# Mutational analysis of a minibinder against a peptidyl-tRNA hydrolase

The binder covered a surface of peptidyl-tRNA hydrolase from an unclassified Ishigurovirus that consisted of one face of a helix, part of a second helix and the adjoining loops. It combined nonpolar side chains with polar and charged ones. All structures and outcomes here were computed, so experiments might show different effects on binding.

Target sequence: MKKCYVFVHRGVKGSYTGIQALHAAVRLVSQNQDHPDIKAWADEFETVVILDGGNSSNMRTIYSLLTFADNPSATFRETDMDNLVTAIAYVPSEVEYMDIENIKLNGIGNLSSSIVDVIANSKTHRG

Starting binder sequence: SLSPEEKIQKRIKKEMAEMLKELIKISNIEQDNEEGDPEIAKEVRKRKKKLLKIVEKFFKENRKHLSDEQIDIANFMMEEAKKN

Co-folded model of the target and the binder:
Amino acid sequence: MKKCYVFVHRGVKGSYTGIQALHAAVRLVSQNQDHPDIKAWADEFETVVILDGGNSSNMRTIYSLLTFADNPSATFRETDMDNLVTAIAYVPSEVEYMDIENIKLNGIGNLSSSIVDVIANSKTHRG
Amino acid sequence: SLSPEEKIQKRIKKEMAEMLKELIKISNIEQDNEEGDPEIAKEVRKRKKKLLKIVEKFFKENRKHLSDEQIDIANFMMEEAKKN
């Protein structure tokens, strides 16, 4: 099963949480139409998990870390919030997805996969 | 098999990812310190100082191999680690 994980800035509240996540996920698909994992997620699975991305520094750290991940990611910047990165969307590779699930089951992270640890240990965004 | 430059880049990427992961952990501890416990704040400062030394050494040793994006990320990490 494929999921899109979206880190949303902790300051985003209420229904805006889903709106920011939607923007980031749309950008992910629009920018990566031929990517097999992203296309499969968008066409067949469509599950979205909205995670607490923390403050602006934490969000910057997350998308910096994603530059080293297996798949591409997408960010959304909200013009009404001084172009702050408010959402980051990522569809893991099959290997990363299996590692995320293993960490959730066992609580012990794989030392070689940094974004996997972050996803597995992130809390759901409260809105 | 990987070329020498590809091996260098793989190592650089792995090291940068570990430094960013430590920075996330520090940030989570700091953000979760809602009551301002001074012992937690002291531990955060200690970990930030240690991370700063690691990133500075990494940057100095690898400068010639870093892309513009990697330089920007390294500078970001150093800036964050300097904050109180």

The 84-residue binder met the target through its helices 1 and 3. Each design was built on and compared with the reference, meaning the best design up to that point, initially the starting binder. Mutated residues always belong to the binder, and the partners they touch to the target.

## Design 1

In K25→F + R45→K + F76→Y, only F76 of helix 3 had a steady role at the interface, lying against target R60 and T61. The set was predicted to be tolerated, with essentially no change, and was not kept. Y76 preserved that packing and added hydrogen bonds to T61 and the S57 backbone, without a net benefit. F25 and K45 stayed clear of the target.

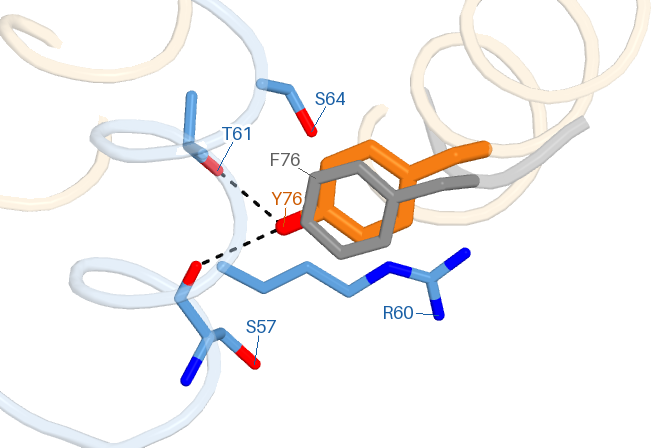
F76→Y beside target S57, R60 and T61, with the old side chain gray, the new one orange and target residues blue. In every panel, a dashed line is a polar contact in that particular model; some don't hold up in repeat predictions, and the text doesn't count them.

## Design 2

K21→Q + F76→W + E80→K replaced a helix 1 lysine that lay on target S114 and formed a salt bridge with D117, the ring at 76, and a glutamate hydrogen-bonded to S57. Predicted binding was weaker. Q21 hydrogen-bonded to S114 and D117, but a neutral amide cannot pair charges, which may have been the cost. W76 packed against S57 and R60 and hydrogen-bonded to T61, while K80 still reached S57.

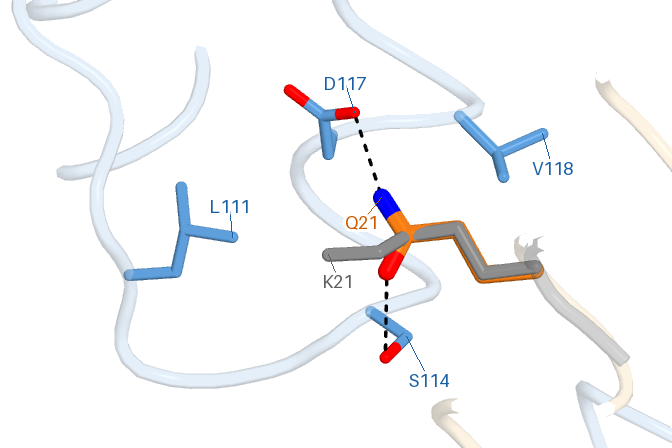
K21→Q near target S114 and D117.

## Design 3

Before N28→H + Q31→Y + E69→H + F76→L, N28 and E69 only grazed target N58 and T67, whereas Q31 lay against R10, G54 and N55 and hydrogen-bonded to the N55 backbone. The combination was predicted to be severely damaging. Y31 lost that bond, L76 no longer reached T61, and target R60 exchanged binder D72 for E79 and E80. These losses probably outweighed a new hydrogen bond from H28 to N58.

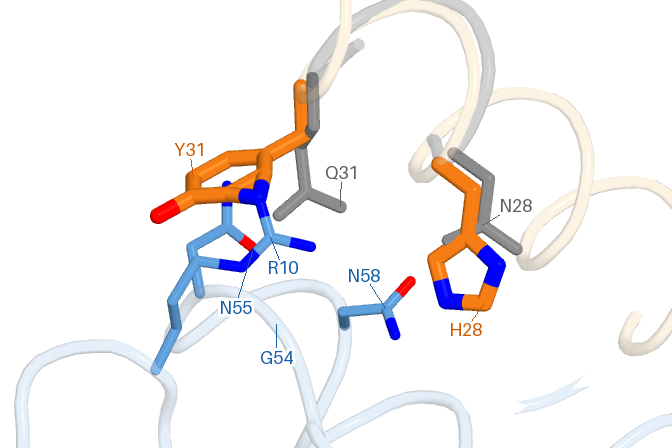
Q31→Y and N28→H near target R10, N55 and N58.

## Design 4

M16→V + L20→I + K21→S + F76→T involved M16, which rested on target F68, and L20, nestled among T61, S64, L65 and F68, along with the partners of D117 and R60 at 21 and 76. Predicted binding was much weaker, and the binder could not be placed reliably. Shorter or β-branched side chains plausibly fitted the surface poorly, and β-branching also disfavors helices.

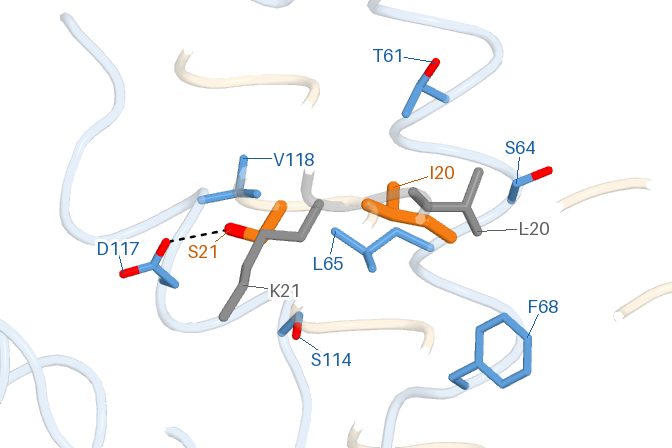
L20→I and K21→S near target T61, L65, F68 and D117.

## Design 5

M16→Y + I24→V + Q31→S + D72→N changed the binder's contacts with target F68 and N55, the packing of I24 against T61, I62 and V118, and the salt bridge from D72 to R60. A large loss of binding was predicted. Y16 still met F68, but V24 fell short of I62, S31 traded the N55 backbone for a hydrogen bond to R10, and N72 only brushed R60. Reduced reach at 24 and 31 was a likely contributor.

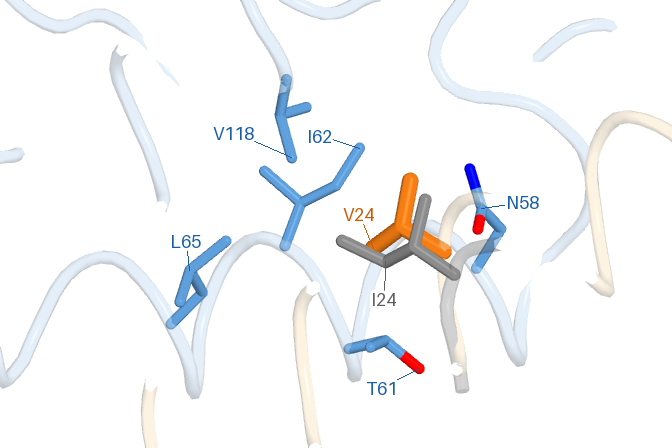
I24→V among target T61, I62 and V118.

## Design 6

E18→D + L20→R + D72→V + F76→Y altered a glutamate marginally touching target S114, the central leucine, and the R60 partners at 72 and 76. The mutations were predicted to be highly damaging, leaving no dependable model of the complex. Since Y76 had been tolerated in design 1, a likelier cause was the long, charged arginine facing nonpolar L65 and F68.

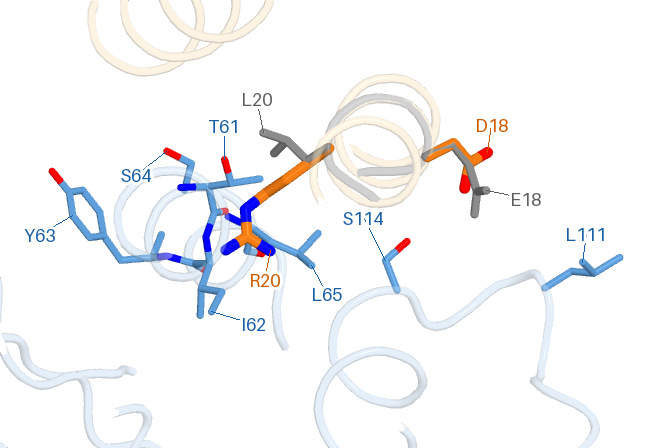
L20→R and E18→D, laid onto the reference pose, near target T61, L65 and S114.

## Design 7

A17→H + L23→E + F76→Q replaced an alanine whose backbone hydrogen-bonded to target S114, and the nonpolar residues at 23 and 76 that lay on T61. Predicted binding was far weaker, with the binder's position uncertain. Polar side chains may have covered T61 poorly, and histidine may have been too bulky at 17.

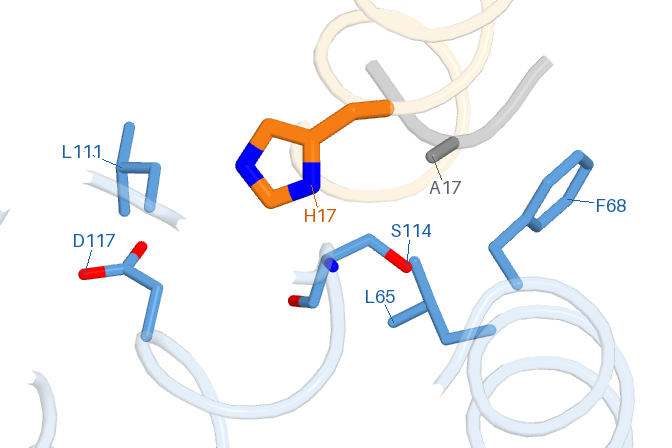
A17→H near target L65, F68 and S114.

## Design 8

E18→R + F76→Y + K83→D combined the ring substitution over target R60 and T61 with mutations of residues that skimmed S114 and S57. This was predicted to be damaging. Y76 made the same hydrogen bonds as in design 1, R18 remained marginal, D83 lost touch with the target, and binder S27 gained a hydrogen bond to N58. The contacts offered no clear explanation.

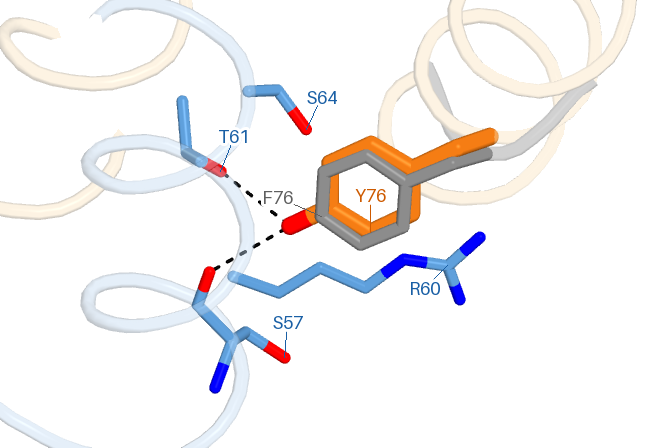
F76→Y near target S57, R60 and T61.

## Design 9

K25→F + D72→E + F76→Y changed a lysine without steady target contact, the aspartate paired with target R60, and the ring on R60 and T61. Predicted binding was stronger, and this design became the reference. The Y76 hydroxyl again allowed hydrogen bonds to T61 and the S57 backbone, while F25 made no steady contact. Comparison with design 1 pointed to D72→E or the retention of R45, but the contacts did not explain the gain: E72 had lost the salt bridge and hardly touched R60.

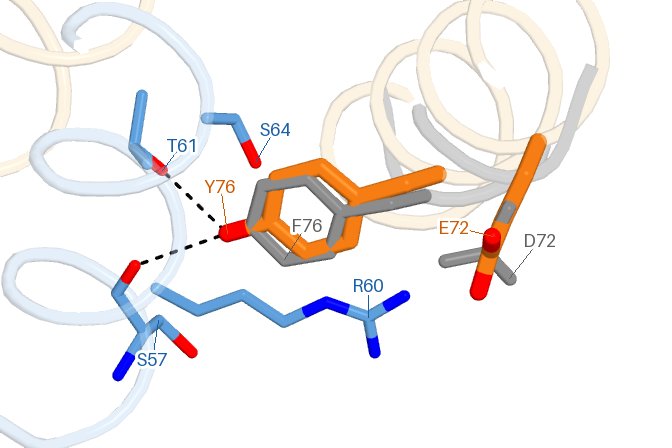
F76→Y and D72→E near target S57, R60 and T61.

## Design 10

None of the residues replaced in S3→T + K50→A + K64→E + Q70→K, located near the N terminus and in helices 2 and 3, touched the target steadily. The set was predicted to be advantageous and was carried forward as the new reference. Only K70 gained a contact, against target F68, whose ring suits the long aliphatic part of lysine.

Elsewhere, binder F25 now packed on target V118, N28 hydrogen-bonded to N58, and D32 formed a salt bridge with K123, while Q31 left R10 and G54. A small shift of helix 1 may have contributed, but no single mutation could be credited.

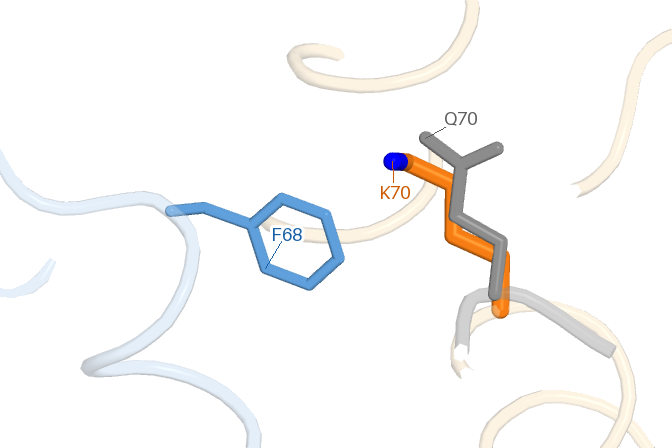
Q70→K beside target F68.

## Design 11

In K13→R + L23→N + Q31→R + I73→F, K13 had lain on target F68, I73 on S64 and F68, and L23 on T61, while Q31 had hydrogen-bonded to N58 and the N55 backbone. Predicted binding was much weaker, and no trustworthy pose emerged. Possible causes included crowding around F68, lost nonpolar cover on T61, and repulsion between binder R31 and target R10.

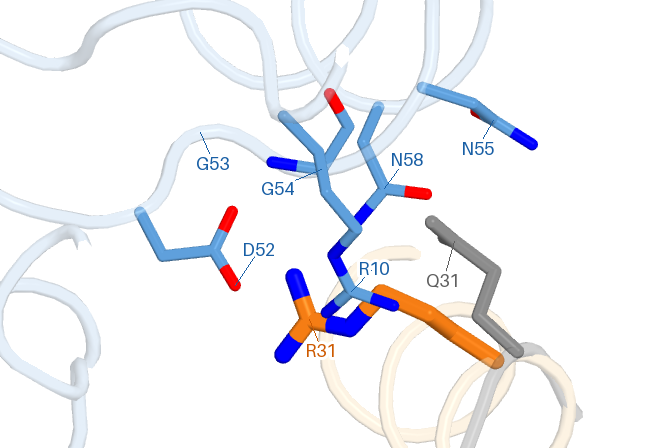
Q31→R, laid onto the reference pose, near target R10, N55 and N58.

## Design 12

K13→L + E18→G + L20→F + E69→I replaced K13 and L20, both on target F68, and the peripheral glutamates at 18 and 69. Severe damage was predicted, and the docking was unresolved. A rigid ring may not have fitted the leucine's site, and glycine may have loosened helix 1.

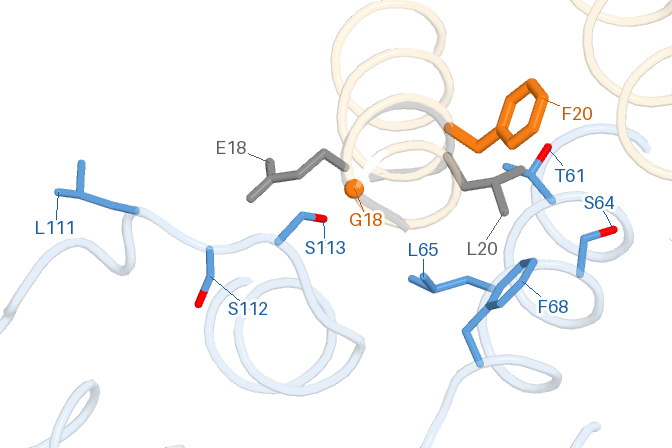
L20→F and E18→G, laid onto the reference pose, near target T61, L65 and F68.

## Design 13

K13→H + S27→M + E69→G + E80→Y affected the lysine on target F68, light contacts with N58 and T67, and the hydrogen bond from E80 to S57. Predicted binding was weaker despite added contacts: H13 hydrogen-bonded to the F68 backbone, and M27 spread over S57, N58 and T61. However, Y80 merely packed on S57, binder L20 lost target T61, and F25 lost V118. The larger M27 may have displaced helix 1.

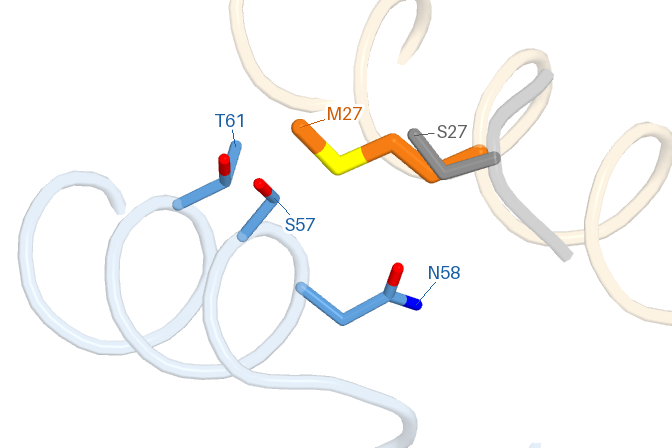
S27→M near target S57, N58 and T61.

## Design 14

K13→E + L20→I + F25→Y + E80→D changed residues on target F68 and S57, together with F25, which lay across D117, V118 and N121. These mutations were predicted to be very damaging, and the binder's placement was unreliable. As in design 4, isoleucine at 20 accompanied a large loss, suggesting that shape mattered as well as hydrophobicity, although it was never tested alone.

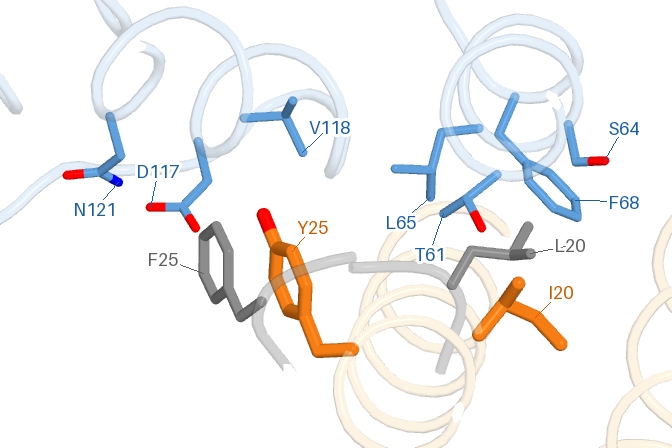
L20→I and F25→Y near target L65, F68, V118 and N121.

## Design 15

E18→K + F25→K + E69→K + E80→Q replaced the peripheral glutamates, the ring on target V118 and the acid bonded to S57. Predicted binding became far weaker. K25 made no steady contact, Q80 scarcely reached S57, and binder N28 lost its hydrogen bond to N58. Lost aromatic packing was a plausible cause, as was the large increase in positive charge.

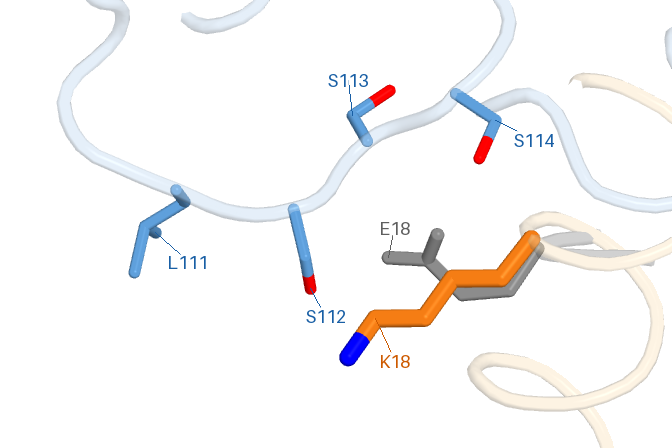
E18→K near target S113 and S114.

## Design 16

Before L20→V + K21→E + N28→A + D32→E, L20 reached target F68, K21 paired with D117, N28 hydrogen-bonded to N58, and D32 formed salt bridges with R10 and K123. The set was predicted to be strongly damaging. V20 no longer reached F68, A28 lost the hydrogen bond, and E32 paired only with R10. E21 hydrogen-bonded to S114 but placed a negative charge beside D117, probably turning attraction into repulsion.

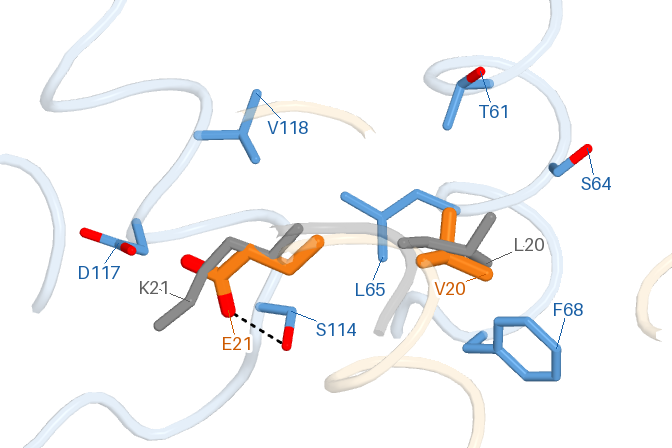
K21→E and L20→V near target F68, S114 and D117.

## Design 17

E18→T + E69→N + Y76→T changed the peripheral glutamates and the tyrosine that engaged target S57, R60 and T61. Predicted binding was much weaker. T76 touched only R60, and the contacts of binder F25, N28 and D32 with target V118, N58 and K123 disappeared. Because positions 18 and 69 remained peripheral, removal of the ring was the likeliest cause.

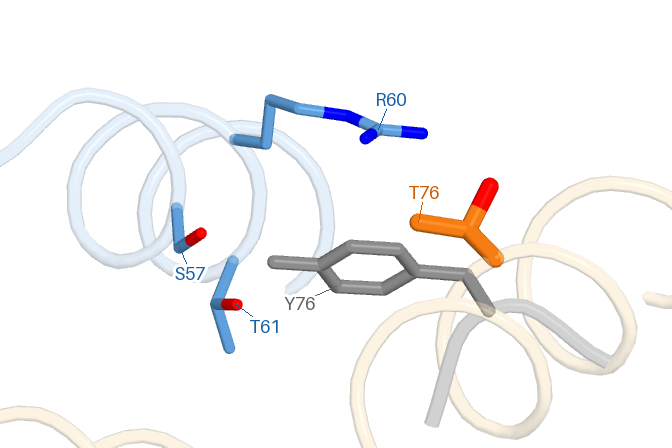
Y76→T near target S57, R60 and T61.

## The best design and the preferences of the target

Design 10 was the best overall, with a confidently modelled interface and much stronger predicted binding than the starting binder. It carried S3→T + K25→F + K50→A + K64→E + Q70→K + D72→E + F76→Y.

Final binder sequence: SLTPEEKIQKRIKKEMAEMLKELIFISNIEQDNEEGDPEIAKEVRKRKKALLKIVEKFFKENREHLSDEKIEIANYMMEEAKKN

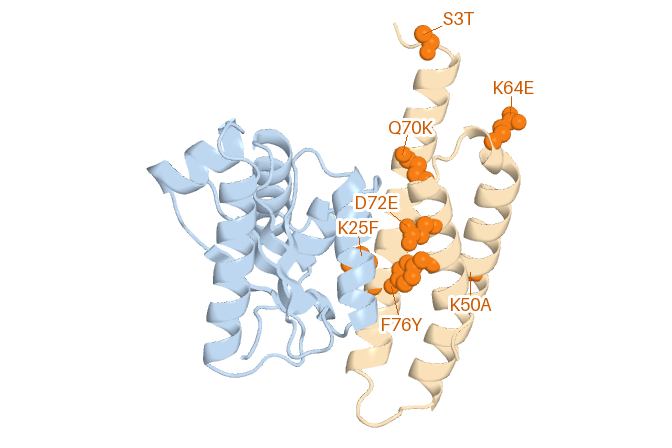
The final complex, with the target pale blue, the binder pale orange and side chains that differ from the start as orange spheres.

Mutations were always made in groups, so the preferences at individual positions are inferences. The predictions favored a closely fitted nonpolar center, with binder L20, L23 and I24 covering the target surface around T61, I62 and L65, and binder K13, M16, K70 and I73 surrounding target F68. They favored an aromatic ring at 76, tyrosine in the best design, over target R60 and T61. Phenylalanine at 25 appeared useful once it reached target V118.

At the rim, the predictions favored a positive charge at 21 for target D117, aspartate at 32 for R10 and K123, amides at 28 and 31 for N58 and the N55 backbone, and glutamate at 80 for S57. The salt bridge from 72 to target R60 was dispensable. They argued against replacing L20, even with isoleucine, and against polar residues at 23, nonaromatic residues at 76 and an acid facing target D117.